# Reading a Minibinder Interface on a DUF1854 Protein

Let's begin with a phenylalanine. It is the very last residue of our target, a DUF1854 domain-containing protein from Halobacteria, and it nestles among the helices of a 71-residue minibinder. Every structure and every effect on binding that we discuss is computed, with nothing measured.

Here is the target: MTDGYYPTADVDRIDVETDGTRVVLTKVRTPTGARIQVEHDELGRTCLDAIELEALTWQDADFFEELIDDEYEFREVDPAPKSVADLQITNEYAIARLRRSDDGKSVWLTAPKMGYGTVVDARVLAALIDEPKTFFSELLRTPYGPDDDDDVHVF

And here is the starting binder: MSKEELIEKLKELAKKKGIKLYQLKRIALMVVRYYEDYSAEEFLEKIFGISEEEAEEVADAIIEHFYDRYR

Here is the predicted structure of the unmutated complex.
Amino acid sequence: MTDGYYPTADVDRIDVETDGTRVVLTKVRTPTGARIQVEHDELGRTCLDAIELEALTWQDADFFEELIDDEYEFREVDPAPKSVADLQITNEYAIARLRRSDDGKSVWLTAPKMGYGTVVDARVLAALIDEPKTFFSELLRTPYGPDDDDDVHVF
Amino acid sequence: MSKEELIEKLKELAKKKGIKLYQLKRIALMVVRYYEDYSAEEFLEKIFGISEEEAEEVADAIIEHFYDRYR
Repeated sequence: MTDGYYPTADVDRIDVETDGTRVVLTKVRTPTGARIQVEHDELGRTCLDAIELEALTWQDADFFEELIDDEYEFREVDPAPKSVADLQITNEYAIARLRRSDDGKSVWLTAPKMGYGTVVDARVLAALIDEPKTFFSELLRTPYGPDDDDDVHVF
Repeated sequence: MSKEELIEKLKELAKKKGIKLYQLKRIALMVVRYYEDYSAEEFLEKIFGISEEEAEEVADAIIEHFYDRYR
């Protein structure tokens, strides 16, 4: 059994470097499903679920600037087809697709089920390594998404 | 608590915090994902603004009824 925090024989990975910050993204498996591992050689690593990655696509410029405590070139992108994604993970409710930019300085993170996408760079990804798991609680309270008409079928 | 009681409780909690009901299944999945890191209770405390005791009760119920679905 592989440790979900380290690549093994699988070379399915993305290296991203922004302004001297470098992270490695790999698809890993845990007992409760696939994750994207974000690893920085000094900060350590974290594993993100498809729902957590999808929630990042809902955020605005202020979110990213606050997260990295710096200026951020915010861009939204349309969801990309699976055929052009470098990495993809799924669960029952979310799909997260990642495509490294040609210059290697950013990742196009798209969530095709809800139709959102954003550009994240290595500074954003590295900042997530030290965030507590409760960090994503606020992101799930966002007003985006369908209206509440289907309470009978919530589960 | 029963599955039906849990679902009604989750709906009540979501309405109090202005969380859209479609998010409840995502929240339940994330409880399962955070359970292996022992973070599920803290997540629920924050998202629903409830006590540690109530969050533990809700987390345990979510695991009881949904773990096999989401693991």

That phenylalanine is Phe155. The binder's second helix also runs past target Tyr93, Ile51 and several acidic residues, while its third meets the stretch around target Leu140. Each trial makes one mutation in the parent, meaning the best design so far.

## Isoleucine 27 to glutamate

Changing isoleucine 27 to glutamate, in helix 2, is predicted to impair binding severely. The isoleucine only grazes target Leu140, and the mutant cannot be placed reliably on the target. So light a contact hardly explains the loss; perhaps a charge here disturbs the binder's own hydrophobic packing.

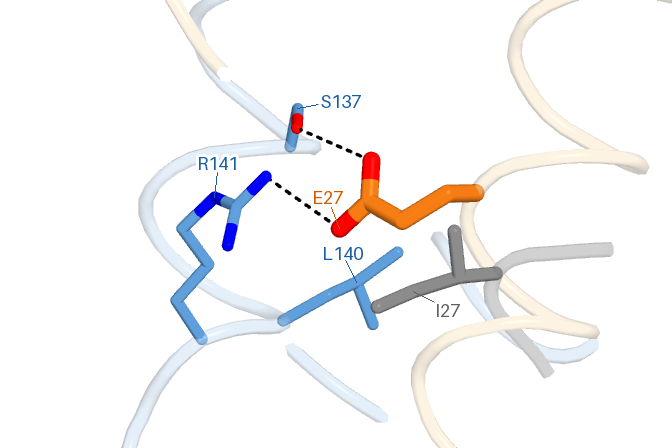
Isoleucine 27 (gray) to glutamate (orange), with target Ser137, Leu140 and Arg141 in blue. Each close-up shows one of several predicted models, with close polar atoms joined by dashes; a bond that most other predictions lack is treated as absent in the text.

## Arginine 33 to aspartate

Further along that helix, arginine 33 to aspartate is predicted to impair binding greatly. Arg33 forms a salt bridge with target Asp49, hydrogen-bonds to the backbone of Thr32, and rests against Thr32 and Arg35. The mutant has no dependable bound structure, but a short acid would plausibly lose that packing and repel Asp49.

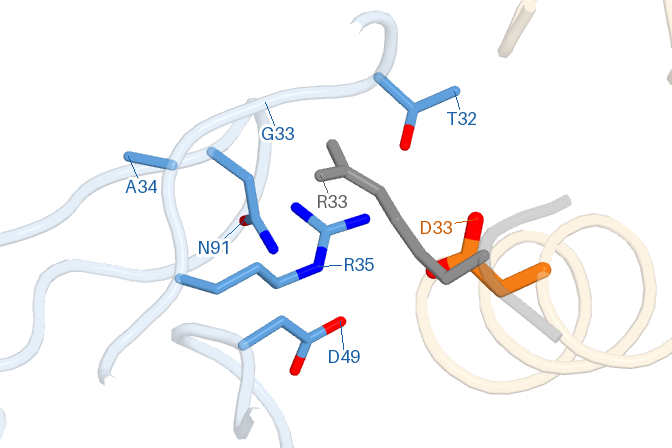
Arginine 33 to aspartate, near target Thr32, Arg35 and Asp49.

## Leucine 29 to glutamine

With leucine 29 to glutamine, the prediction is impaired binding. From helix 2, Leu29 lies against target Ile51, Asn91 and Tyr93. How the mutant docks is uncertain, though a polar amide probably pays a price for leaving water to cover this largely nonpolar patch.

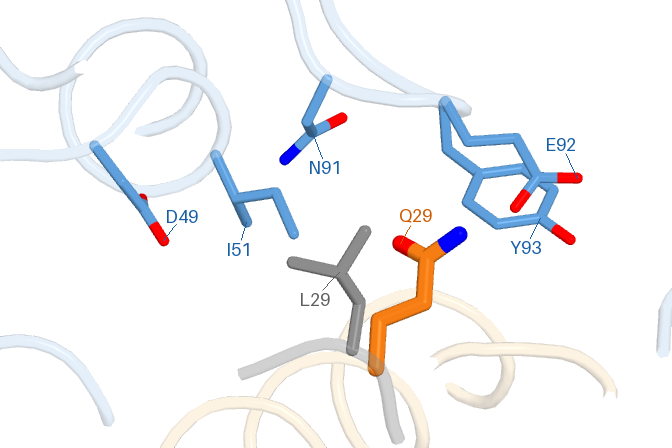
Leucine 29 to glutamine, facing target Ile51, Asn91 and Tyr93.

## Arginine 69 to methionine

In helix 4, arginine 69 to methionine leaves predicted binding about the same. A salt bridge to target Glu92 and a hydrogen bond to Tyr93 give way to a faint touch on Glu92. New contacts may compensate: binder Arg33 now pairs with Glu92, and binder Leu29 packs against it. We keep the starting design as parent.

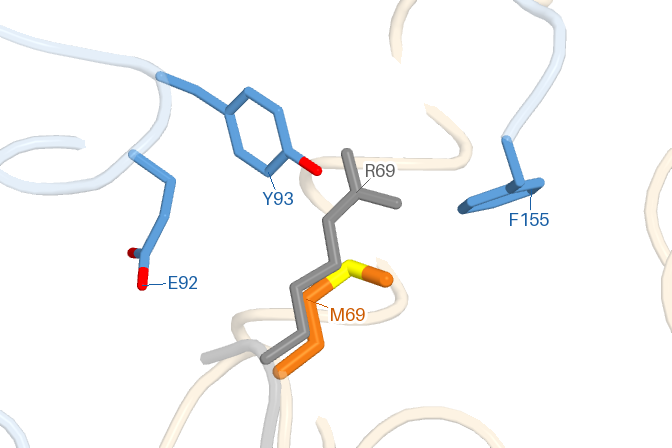
Arginine 69 to methionine, with target Glu92, Tyr93 and Phe155.

## Leucine 10 to phenylalanine

Over in helix 1, leucine 10 to phenylalanine is predicted to impair binding. Leu10 helps cradle target Phe155, along with binder Ile7, Leu24, Lys25, Ala28 and Phe66. No trustworthy arrangement emerges for the mutant, so we can only infer that another ring crowds this pocket.

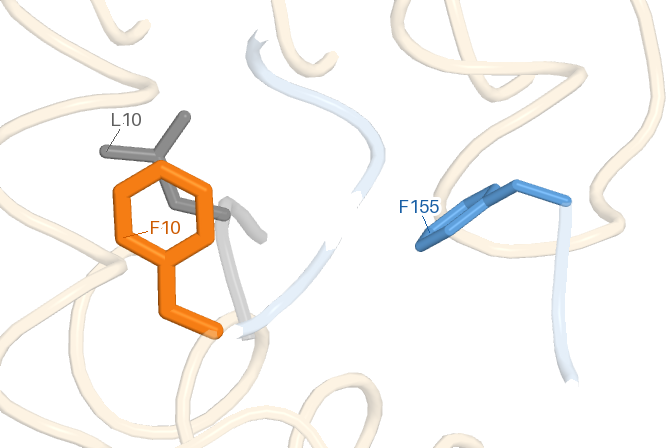
Leucine 10 to phenylalanine, beside target Phe155.

## Arginine 26 to isoleucine

Mutating arginine 26 to isoleucine is expected to impair binding. This helix 2 arginine does two jobs: it packs against target Ile51 and Tyr93, and it makes polar links, a salt bridge to Glu54 and a hydrogen bond to the Tyr93 backbone. The mutant's placement is unresolved, but a hydrocarbon side chain could do only the first job.

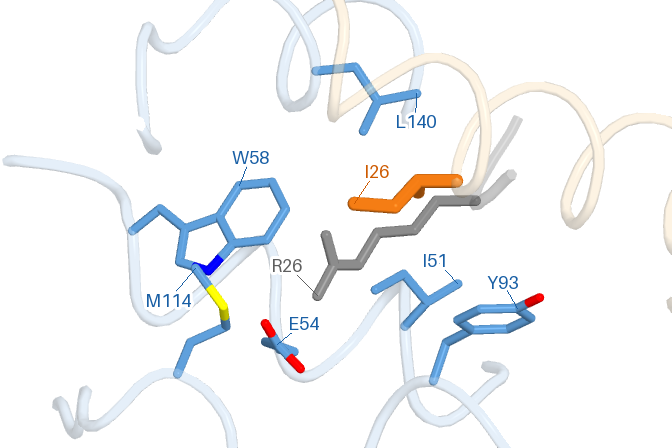
Arginine 26 to isoleucine, among target Ile51, Glu54 and Tyr93.

## Arginine 33 to histidine

Changing arginine 33 to histidine is predicted to improve binding. Histidine keeps the bond to the target's Thr32 backbone and the packing against Thr32 and Arg35, while the salt bridge to Asp49 becomes a hydrogen bond. Being mostly neutral, it probably relieves repulsion from Arg35. Elsewhere, binder Ile47 gains contact with target Ser137, and binder Glu36 loses its bond to Thr32. The His33 design becomes the parent.

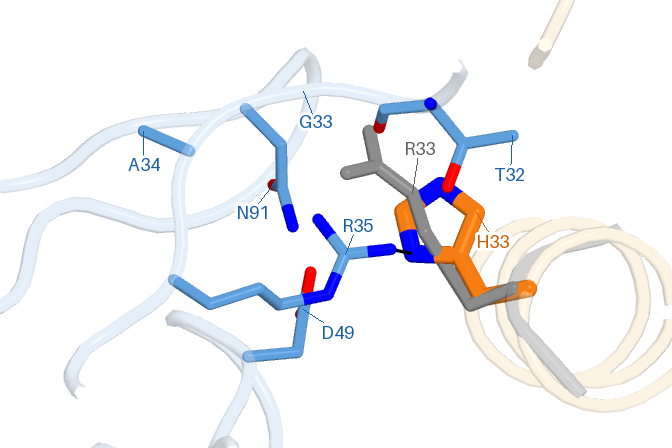
Arginine 33 to histidine, near target Thr32, Arg35 and Asp49.

## Glutamate 36 to lysine

A turn further on, glutamate 36 to lysine is predicted to impair binding. Glu36 just brushes target Pro31, and lysine finds no lasting partner. Other helix 2 residues gain contacts, while the backbone of binder Ile47 loses a hydrogen bond to target Arg141. These mixed changes offer no clear explanation.

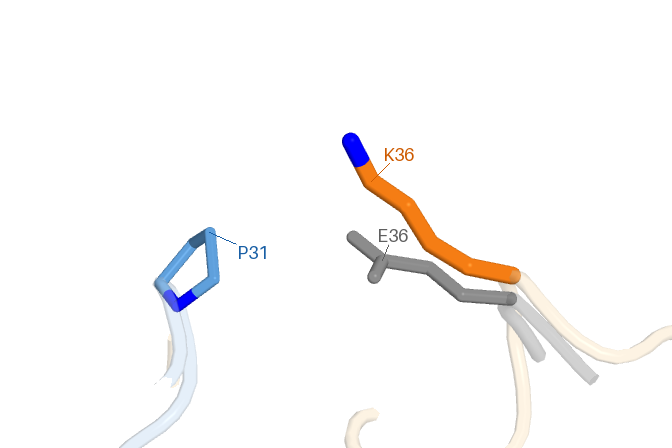
Glutamate 36 to lysine, next to target Pro31.

## Glutamine 23 to arginine

Early in helix 2, glutamine 23 to arginine impairs computed binding. Glutamine hydrogen-bonds to the backbone of target Leu140. Arginine keeps that bond, adds others to the backbones of Thr142 and Tyr144, and leans on Trp58, although binder Ile47 loses its backbone bond to target Arg141. The richer contacts do not account for the result; burying a charge may cost more than they return.

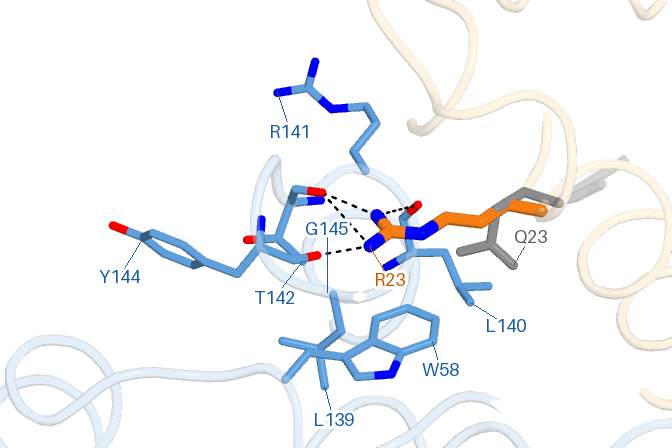
Glutamine 23 to arginine, with target Trp58, Leu140, Thr142 and Tyr144.

## Arginine 26 to glycine

Taking arginine 26 to glycine is predicted to impair binding drastically. No convincing complex results, and glycine has no side chain to offer target Glu54, Ile51 or Tyr93. It also tends to loosen helices, which may help explain why this setback exceeds the one with isoleucine.

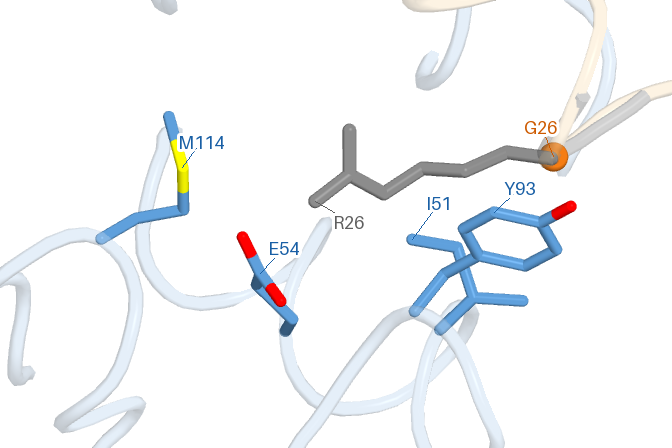
Arginine 26 to glycine, among target Ile51, Glu54, Tyr93 and Met114.

## Lysine 11 to glutamate

For lysine 11 to glutamate, in helix 1, the prediction is sharply impaired binding. Lys11 makes only glancing contact with target Val152, and the mutant's position is too uncertain to read. Contacts leave this unexplained, though the target's aspartate-rich tail might repel an added negative charge.

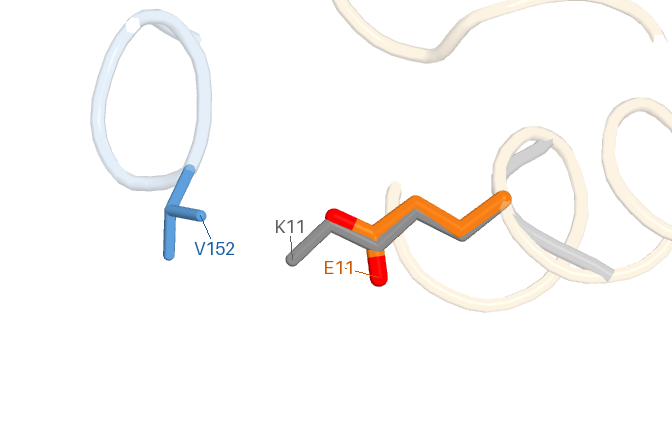
Lysine 11 to glutamate, laid onto the parent's pose beside target Val152.

## Lysine 17 to arginine

Later in helix 1, lysine 17 to arginine is predicted to improve binding. Lysine lies against target Arg141 despite their like charges. Arginine remains close to that charge, but trades the packing for a hydrogen bond from its own backbone. Meanwhile, binder Ile47 loses its backbone bond to Arg141, and binder Arg26 gains contact with target Met114. The benefit may come from this resettling. We carry Arg17 forward with His33.

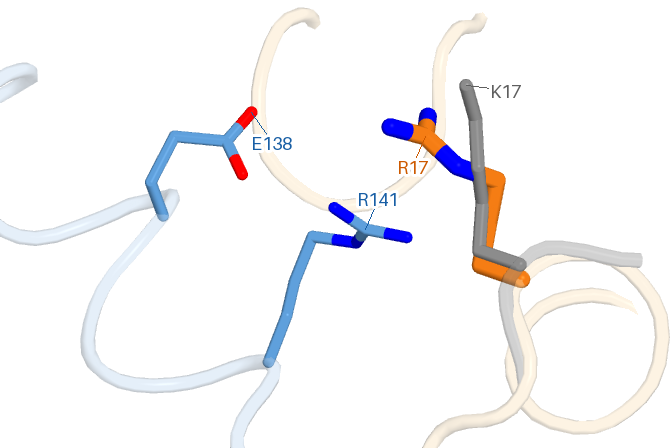
Lysine 17 to arginine, with target Glu138 and Arg141.

## Histidine 33 to asparagine

Changing histidine 33 to asparagine is expected to impair binding. Asparagine still hydrogen-bonds to target Thr32 and Asp49, but the ring's packing against Thr32 and Arg35 is gone. Although binder Tyr22 gains contacts elsewhere, the result suggests that position 33 needs to fill space as well as make bonds.

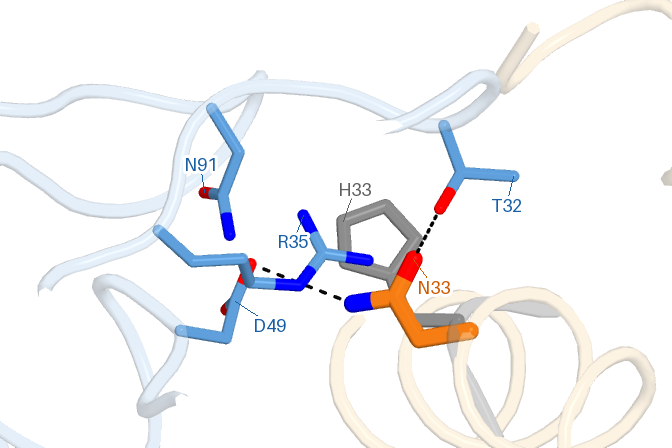
Histidine 33 to asparagine, near target Thr32, Arg35 and Asp49.

## Arginine 69 to phenylalanine

Back in helix 4, arginine 69 to phenylalanine is predicted to impair binding. The ring merely skims target Glu92 and Tyr93, giving up the polar links to both. Methionine loses those too at no evident cost, so the difference may lie nearby: here no replacement salt bridge appears, and binder Leu29 loses contact with target Ile51. Gains at binder Lys20 and Tyr22 apparently fall short.

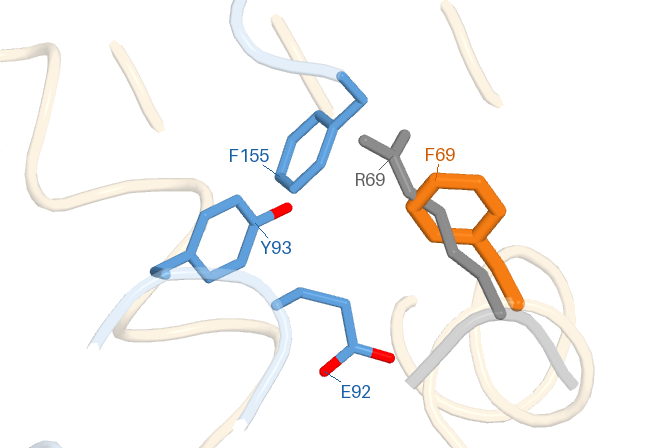
Arginine 69 to phenylalanine, with target Glu92, Tyr93 and Phe155.

## Lysine 46 to leucine

In helix 3, lysine 46 to leucine impairs modelled binding. Lysine stretches along target Thr134 and Ser137, whereas leucine reaches only Thr134. Binder His33 and Tyr34 pick up hydrogen bonds, yet a long, charged side chain seems to suit this polar surface better than a branched, greasy one.

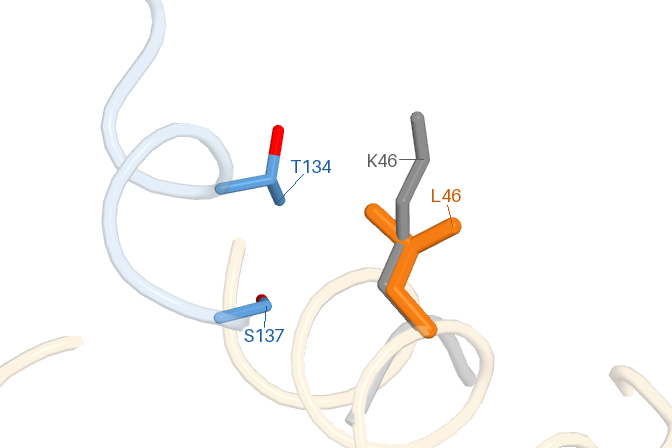
Lysine 46 to leucine, against target Thr134 and Ser137.

## Isoleucine 47 to leucine

Next door, isoleucine 47 to leucine is predicted to improve binding. Leucine stays against target Ser137 and Leu140 but lets go of Arg141. Binder Lys20 and Tyr22 gain hydrogen bonds to the target backbone from Pro143 to Gly145, while binder Leu29 and Met30 shed some packing. Moving the side chain's branch point may let that target loop settle more closely. We keep Leu47.

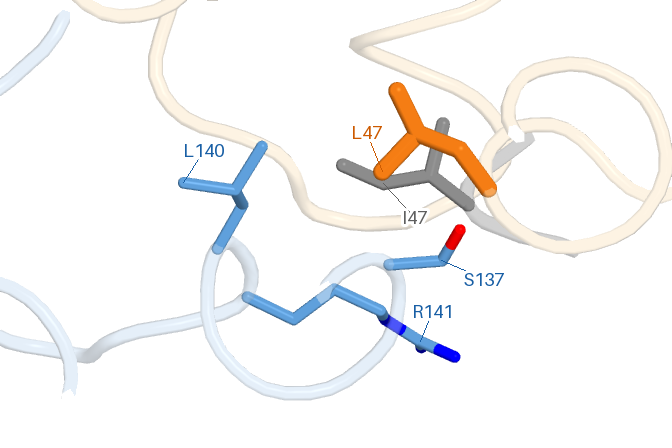
Isoleucine 47 to leucine, with target Ser137, Leu140 and Arg141.

## Arg17, His33 and Leu47 together

The best design combines lysine 17 to arginine, arginine 33 to histidine and isoleucine 47 to leucine. Together they are predicted to improve binding greatly over the start, and the interface is modelled with confidence.

Its sequence is: MSKEELIEKLKELAKKRGIKLYQLKRIALMVVHYYEDYSAEEFLEKLFGISEEEAEEVADAIIEHFYDRYR

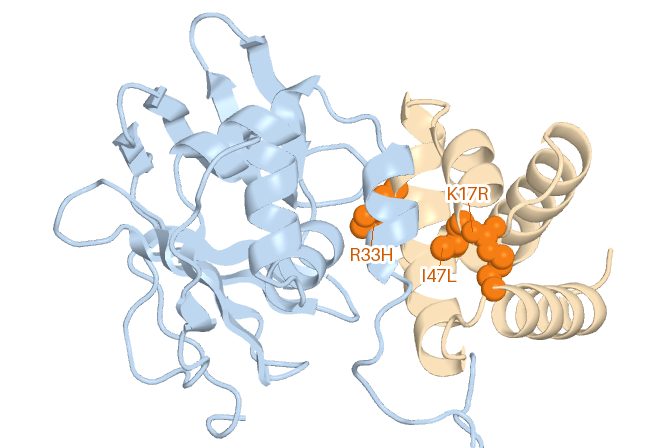
The whole final complex, with the target pale blue, the binder pale orange, and binder Arg17, His33 and Leu47 as orange spheres.

## What does this target want?

The predictions favor an interface built around helix 2. They call for arginine at 26, to pair with target Glu54 and lie against Tyr93, and nonpolar side chains such as isoleucine at 27 and leucine at 29. At 33 they prefer histidine, which can both pack and hydrogen-bond beside the opposite charges of target Arg35 and Asp49.

Around that center, they favor Leu10 in the pocket for target Phe155, Arg17 beside target Arg141, and Lys46 and Leu47 along the target helix bearing Ser137. Position 69 accepts arginine or methionine, both long and flexible, more readily than phenylalanine.

They argue against acids at binder positions 11, 27 and 33, against new positive charges at 23 and 36, and against a larger residue at 10. Even a residue with little target contact can matter greatly to predicted binding, and extra hydrogen bonds alone are no reason to keep a mutation.